A proline in a largely hydrophobic loop, flanked by a second proline and an isoleucine, marked the site on the target, a bacterial methylated-DNA--protein-cysteine methyltransferase. The binder was a 117-residue nanobody, numbered here sequentially rather than by an antibody scheme.

Target sequence: MKYTRKYNSPIGLLTLASDGDSLTGLWIEGQAYFPKIDQTVLKKDDLPIFHETISWLETYFQGENPGFIPPISLKGTEFRKQVWNVLAEIPYGELITYGEIARQVSQNKNGKYVSPRAVGGAVGHNPISIIIPCHRVIGVDNRLTGYAGGLDVKIKLLEYEKIDSSRYRR

Starting nanobody: QLQLVESGGGLVQAGGSMRLSCAASGSLAHYQAGWHRQAPGKQRELVAAIKGDSTHYDDSVKGRFTISRDNTKNTVYLQMNSLKVEDTAVYYCARYEFGGLITNAYWGQGTQVTVSS

Predicted complex (target, then binder):
Amino acid sequence: MKYTRKYNSPIGLLTLASDGDSLTGLWIEGQAYFPKIDQTVLKKDDLPIFHETISWLETYFQGENPGFIPPISLKGTEFRKQVWNVLAEIPYGELITYGEIARQVSQNKNGKYVSPRAVGGAVGHNPISIIIPCHRVIGVDNRLTGYAGGLDVKIKLLEYEKIDSSRYRR
Amino acid sequence: QLQLVESGGGLVQAGGSMRLSCAASGSLAHYQAGWHRQAPGKQRELVAAIKGDSTHYDDSVKGRFTISRDNTKNTVYLQMNSLKVEDTAVYYCARYEFGGLITNAYWGQGTQVTVSS
């Protein structure tokens, strides 16, 4: 990442990161796996990618589906990128299980076994909160299980998407 | 690997029109595609994106530019009307990967658009 910007949201302070052209990070203040930001990284509020990302977030927090994805560039293991790709395809307002992610990743690996525990690790390391929708992943028996930004934040995101969170267990 | 080739750029007077094409060597049908531009000394910025029937435009081009595609020809188009000097840039076509994530996106080499006053 070369640039960052802060954004105040209804769920707290967000940090956006970019390489100049693409979004490379979106983190919630206080979340698990919040990166160390190198002293060489510049704060820059006026990048076109930050404007597009904030426009996306404003639409989302109005309770609407933005309907597109801002330019995103991710680094990670091949396995993590495969998991994040499955996350990115989860429709707005819909949920899937860790097991279903594991099945889809296994299909992309010619049926090779994929551990649900390893999937959970990849989901938790999602570098683009909200836009790559790891909050849409639940455990068996309608368990919310966890979220890098905490369960209270996960519940708020689900409610923005018109999901009745009372149907799901902490 | 997927190849993307832009064409249609050149010199045009302000107020004029131009159509860019991006021919892909493989399918565009289920992917987000887009046009980006980079003016001298500036960062590359998204101009327009298309996924299925959904389109998105940067505020600076909304109402003047139209993105479209022809999946039978694996081609994405950008119709640019009412061109302004500030539209001068190299225009790049991209096909996004992993549900629209740009990490595995394929990029063309770009086509120059120059708008003269």

Every structure was predicted, and every outcome came from comparing computed interfaces rather than from measurement. Each design was made from the best one so far, called the template.

At the start, the binder's CDR3 lay along the loop, with Ile102 and Thr103 forming backbone hydrogen bonds to target Ile72. Binder His36, Leu46 and Ile102 rested against the target's Pro71, while Gln32 in CDR1 hydrogen-bonded to the backbone of target Ile69.

The predicted interface for His30Lys was likely better than that of the starting nanobody. Neither side chain at this CDR1 position kept a steady contact with the target, so the effect was presumably indirect. Elsewhere, binder Tyr96 gained packing against target Pro71, and binder Phe98 against Ile69 and Ile72, while binder Gly99, Leu101 and Ile102 gave up contacts. This design became the template.

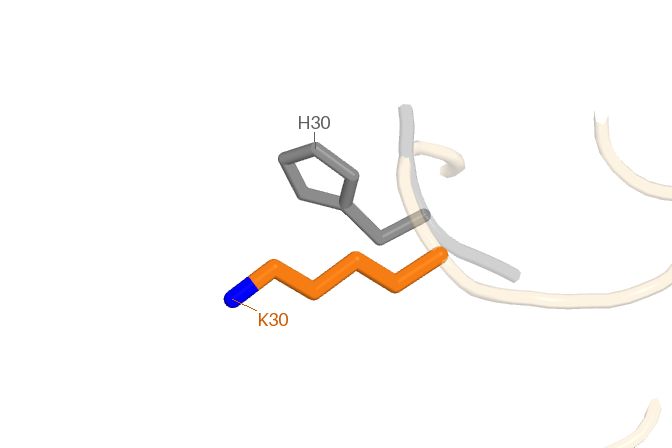
His30Lys, with the old side chain gray and the new one orange; target residues, blue in the close-ups, were too distant to draw here. The close-ups each come from a single predicted structure, whose polar contacts are dashed; only those that persist from model to model count as bonds in the text.

My read on Ser54Thr was probably no real difference in predicted affinity. Both residues sat against target Gly67, so the extra methyl group in CDR2 seemed to fit without adding anything. The template kept serine.

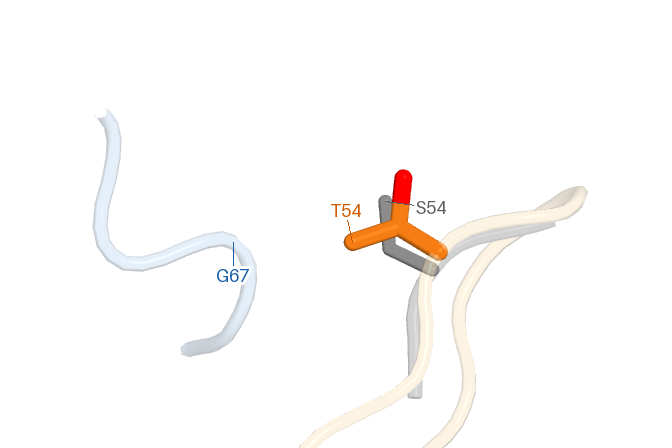
Ser54Thr beside target Gly67.

The Gly99Tyr design, set against the template, was modelled as a far weaker binder. This CDR3 glycine had only grazed target Asn85, and with tyrosine the complex could not be placed reliably. The loop may have needed glycine's small size or backbone freedom.

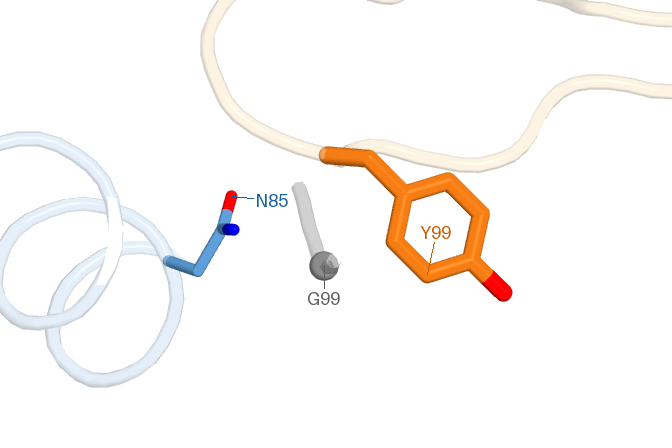
Gly99Tyr beside target Asn85.

Predicted affinity for Phe98Tyr stayed about the same. The CDR3 phenylalanine had lain against target Ile69, Ile72, Asn85 and Ala88. Tyrosine kept Ile69, reached Glu89 and hydrogen-bonded to the Ala88 backbone, but binder Lys51 lost its salt bridge to target Glu89. The changes apparently cancelled, and phenylalanine stayed.

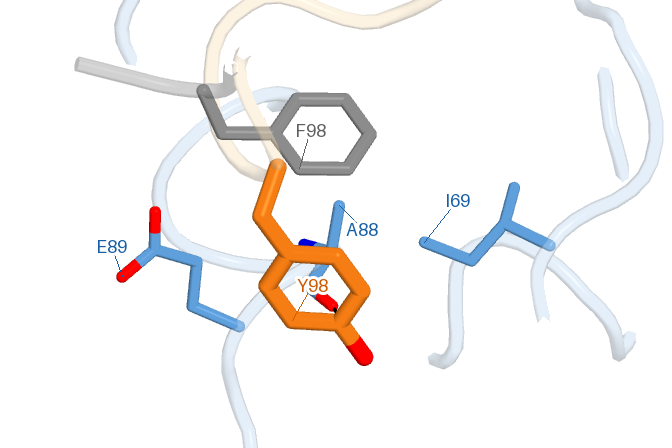
Phe98Tyr with target Ile69, Ala88 and Glu89, the old binder overlaid on the new pose.

For Ala49Trp, the computed interface was likely far worse than the template's. The CDR2 alanine had lightly touched target Phe68, whereas tryptophan left no trustworthy binding arrangement. There was probably no room for its bulky indole.

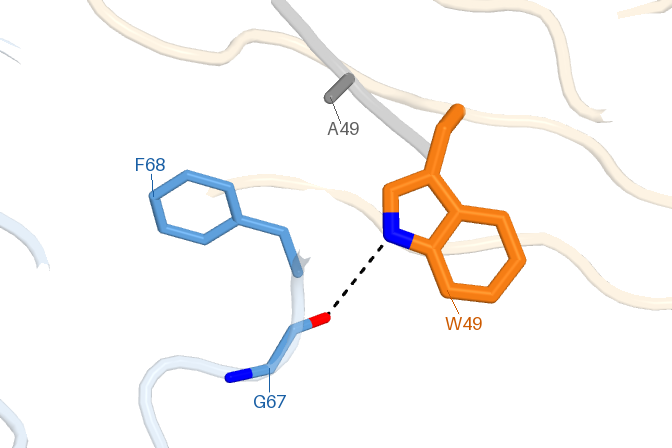
Ala49Trp near target Gly67 and Phe68.

Asn104Met probably made no real difference to expected affinity. The CDR3 asparagine had brushed target Ser73, and methionine held no lasting contact, suggesting that this light touch mattered little. The substitution was not kept.

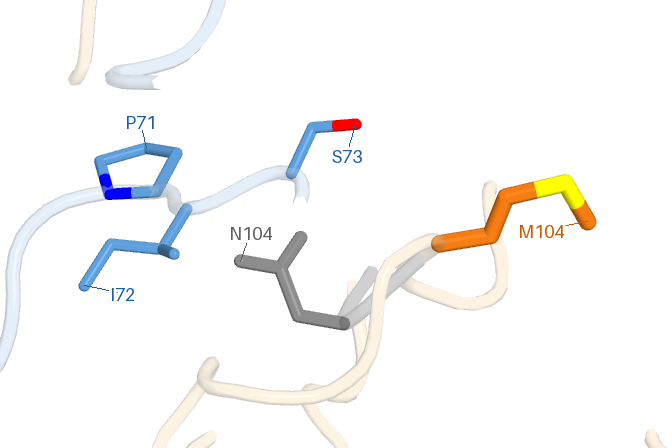
Asn104Met near target Pro71, Ile72 and Ser73.

Compared with the template, Ser54Pro was predicted to be a weaker binder. Serine's packing against target Gly67 dwindled to a marginal touch. Since threonine had been tolerated, proline's rigid backbone or missing amide hydrogen was a plausible cause.

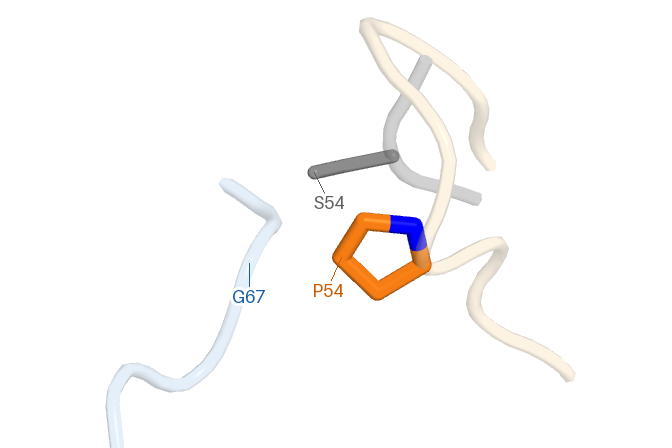
Ser54Pro beside target Gly67.

With Asn104Leu, predicted affinity fell sharply. In place of asparagine's faint contact with target Ser73, there was no dependable pose at all. Hydrophobicity alone could not explain this, because methionine had been tolerated. Leucine's bulky, forked end may have fitted less easily than a flat amide or a flexible chain.

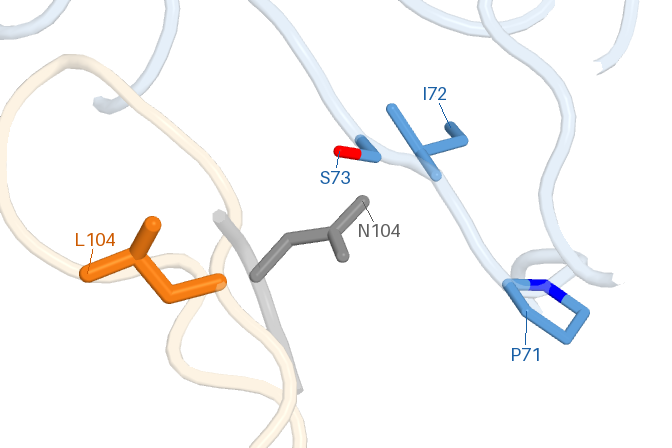
Asn104Leu near target Pro71, Ile72 and Ser73, the variant overlaid on the earlier pose.

The modelled interface for Gln32Leu was likely much worse than the template's. Glutamine had rested against target Phe68 and Ile69 and hydrogen-bonded to the Ile69 backbone. With leucine, the binder's placement became uncertain. A hydrocarbon side chain cannot make that bond, which suggested that the amide was an anchor even in these oily surroundings.

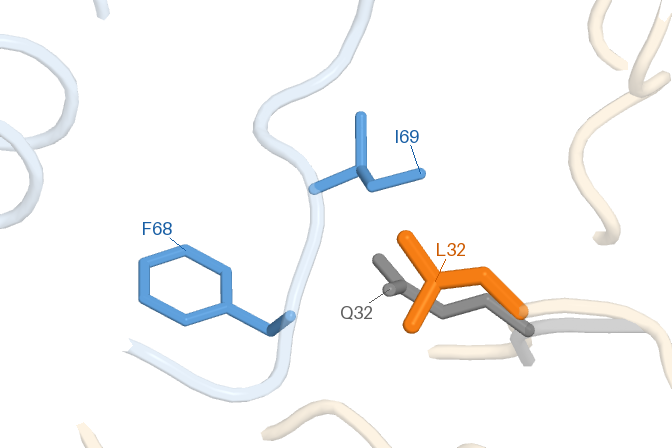
Gln32Leu with target Phe68 and Ile69, the variant overlaid on the earlier pose.

I read Ala33Val as a probable gain in predicted affinity. Neither residue at this CDR1 position steadily touched the target, and binder Phe98 lost its packing against target Ile72, so the contacts did not explain the gain. Valine may have filled space within the nanobody. It joined Lys30 in the template.

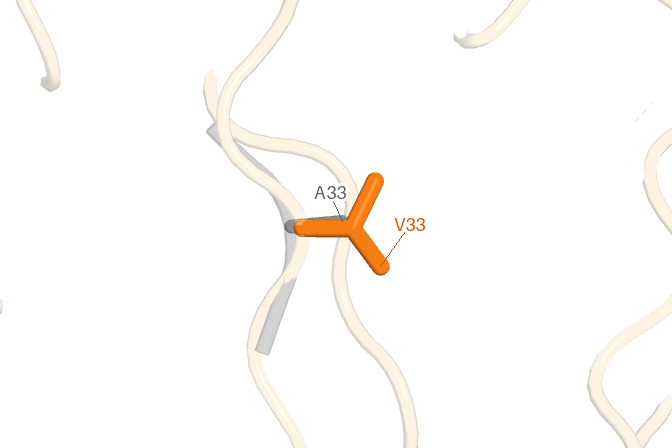
Ala33Val, with no target residue close enough to draw.

The Leu101Tyr design was expected to bind more weakly than the template. In CDR3, leucine had lightly met target Leu74, Lys81 and Asn85, whereas tyrosine grazed only Leu74. A long, rigid aromatic side chain perhaps suited this spot between loop and helix less well.

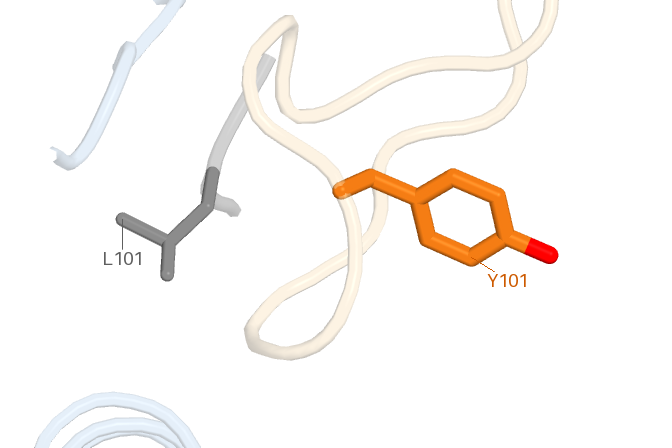
Leu101Tyr, the old binder overlaid on the new pose, with no target residue close enough to draw.

Computed affinity for Gly100Gln dropped steeply. The CDR3 glycine had made no steady contact. Glutamine skimmed target Glu78 and Asn85, while framework Gln43 of the binder lost its packing against target Leu47. In this template's pose, accommodating the side chain may have disturbed how the nanobody sat.

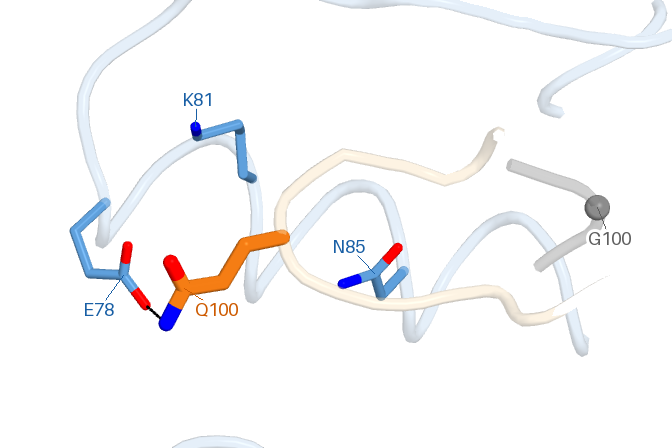
Gly100Gln with target Glu78, Lys81 and Asn85, the old binder overlaid on the new pose.

The predicted interface for Ala105Leu was likely far better than the template's. The CDR3 alanine had no steady contact and leucine only just reached target Pro71, but the pose shifted. Binder Leu101 gained a backbone-to-backbone hydrogen bond with target Leu74, and binder Asp58 a hydrogen bond to target His51. In exchange, binder Asp59 approached the like-charged target Glu58, and binder Gln43 and Glu45 lost their respective packing against target Leu47 and Pro48. The benefit probably came from this reseating more than from leucine's own contact. Leu105 was carried forward.

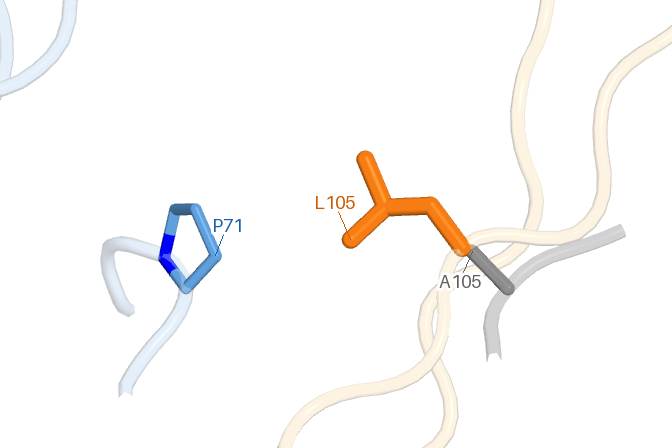
Ala105Leu beside target Pro71, the old binder overlaid on the new pose.

My read on Phe98Asn was a probable loss in modelled affinity. The binder's ring had leaned on target Ile69, while asparagine merely brushed target Glu89. Together with the tolerated tyrosine, this suggested that the position needed a large ring to reach the isoleucine.

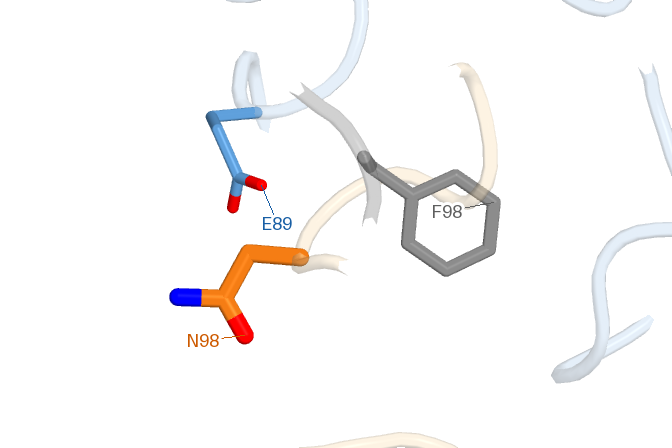
Phe98Asn beside target Glu89, the old binder overlaid on the new pose.

Gly100Gln, made this time on the template carrying Leu105, was predicted to be an equivalent binder. Glycine and glutamine both grazed target Asn85, and binder Tyr96 and Leu105 gained packing against target Pro71. The shifted pose apparently accommodated a substitution that had been costly before, a reminder that an effect can depend on its background. Glycine was retained.

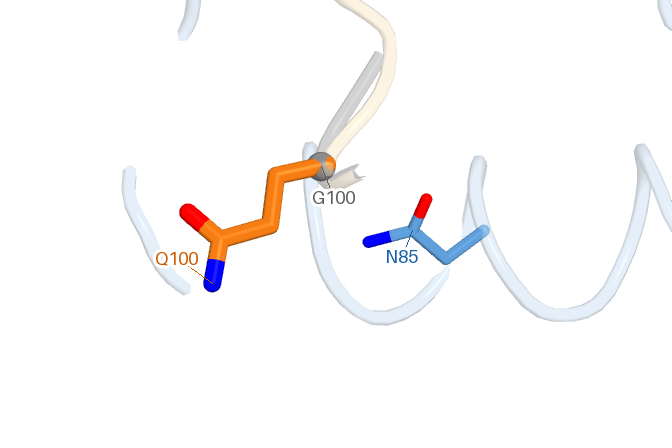
Gly100Gln beside target Asn85.

Expected affinity for His56Tyr held about level. The CDR2 histidine had sat against target Phe68, and tyrosine kept that contact while adding target Ser55. Either ring seemed to serve, and the template was unchanged.

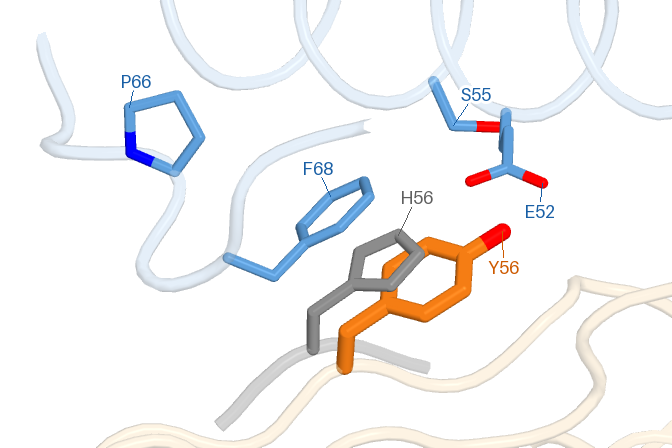
His56Tyr with target Glu52, Ser55, Pro66 and Phe68.

For His56Met, the computed interface was likely worse than the template's. Methionine still met target Phe68, but binder Leu46 lost its own contact with that residue. A flat ring, whether histidine or tyrosine, may have organized the packing around the phenylalanine better than a flexible chain.

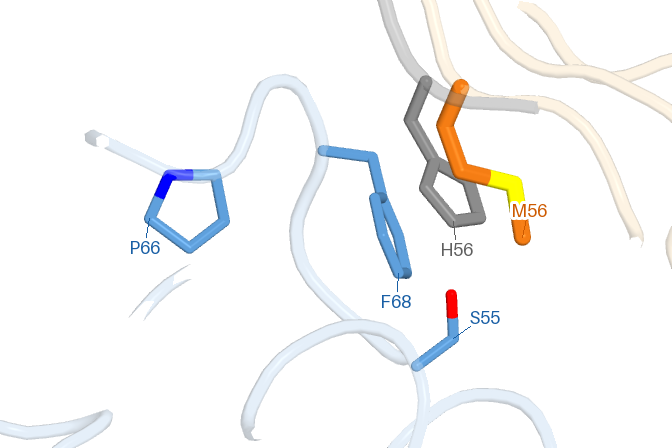
His56Met with target Ser55, Pro66 and Phe68.

The best design overall combined His30Lys, Ala33Val and Ala105Leu. It ranked far above the start, with a confidently predicted interface.

Final nanobody: QLQLVESGGGLVQAGGSMRLSCAASGSLAKYQVGWHRQAPGKQRELVAAIKGDSTHYDDSVKGRFTISRDNTKNTVYLQMNSLKVEDTAVYYCARYEFGGLITNLYWGQGTQVTVSS

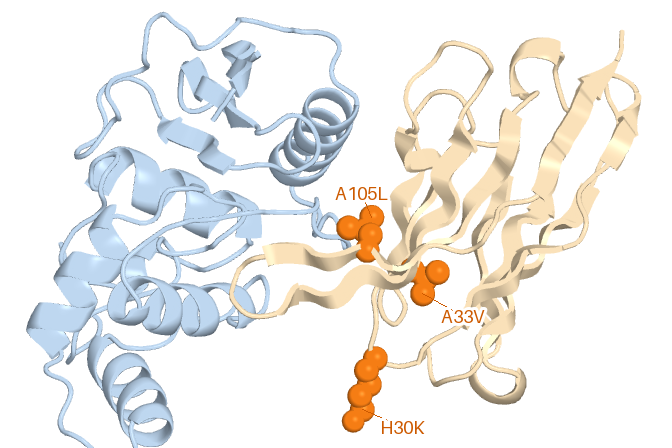
The whole final complex, with the target pale blue, the binder pale orange and the side chains that differ from the start as orange spheres.

The predictions favored a binder that hydrogen-bonded to the backbone of the target's loop while covering its hydrophobic side chains. The side chain of binder Gln32 bonded to target Ile69, and the backbones of binder Thr103 and Leu101 paired with target Ile72 and Leu74. For packing, they favored a ring at binder position 56 against target Phe68, another at 98 against target Ile69, and leucine at 101 against target Leu74, Lys81, Trp84 and Asn85. Binder Lys30, Val33 and Leu105 were preferred despite little or no direct contact.

In the binder, the predictions argued against large aromatics at 49, 99 and 101, proline at 54, leucine at 32 or 104, and removing the rings at 56 or 98. Glycine was the safer choice at 100, where glutamine was tolerated only in the template carrying Leu105.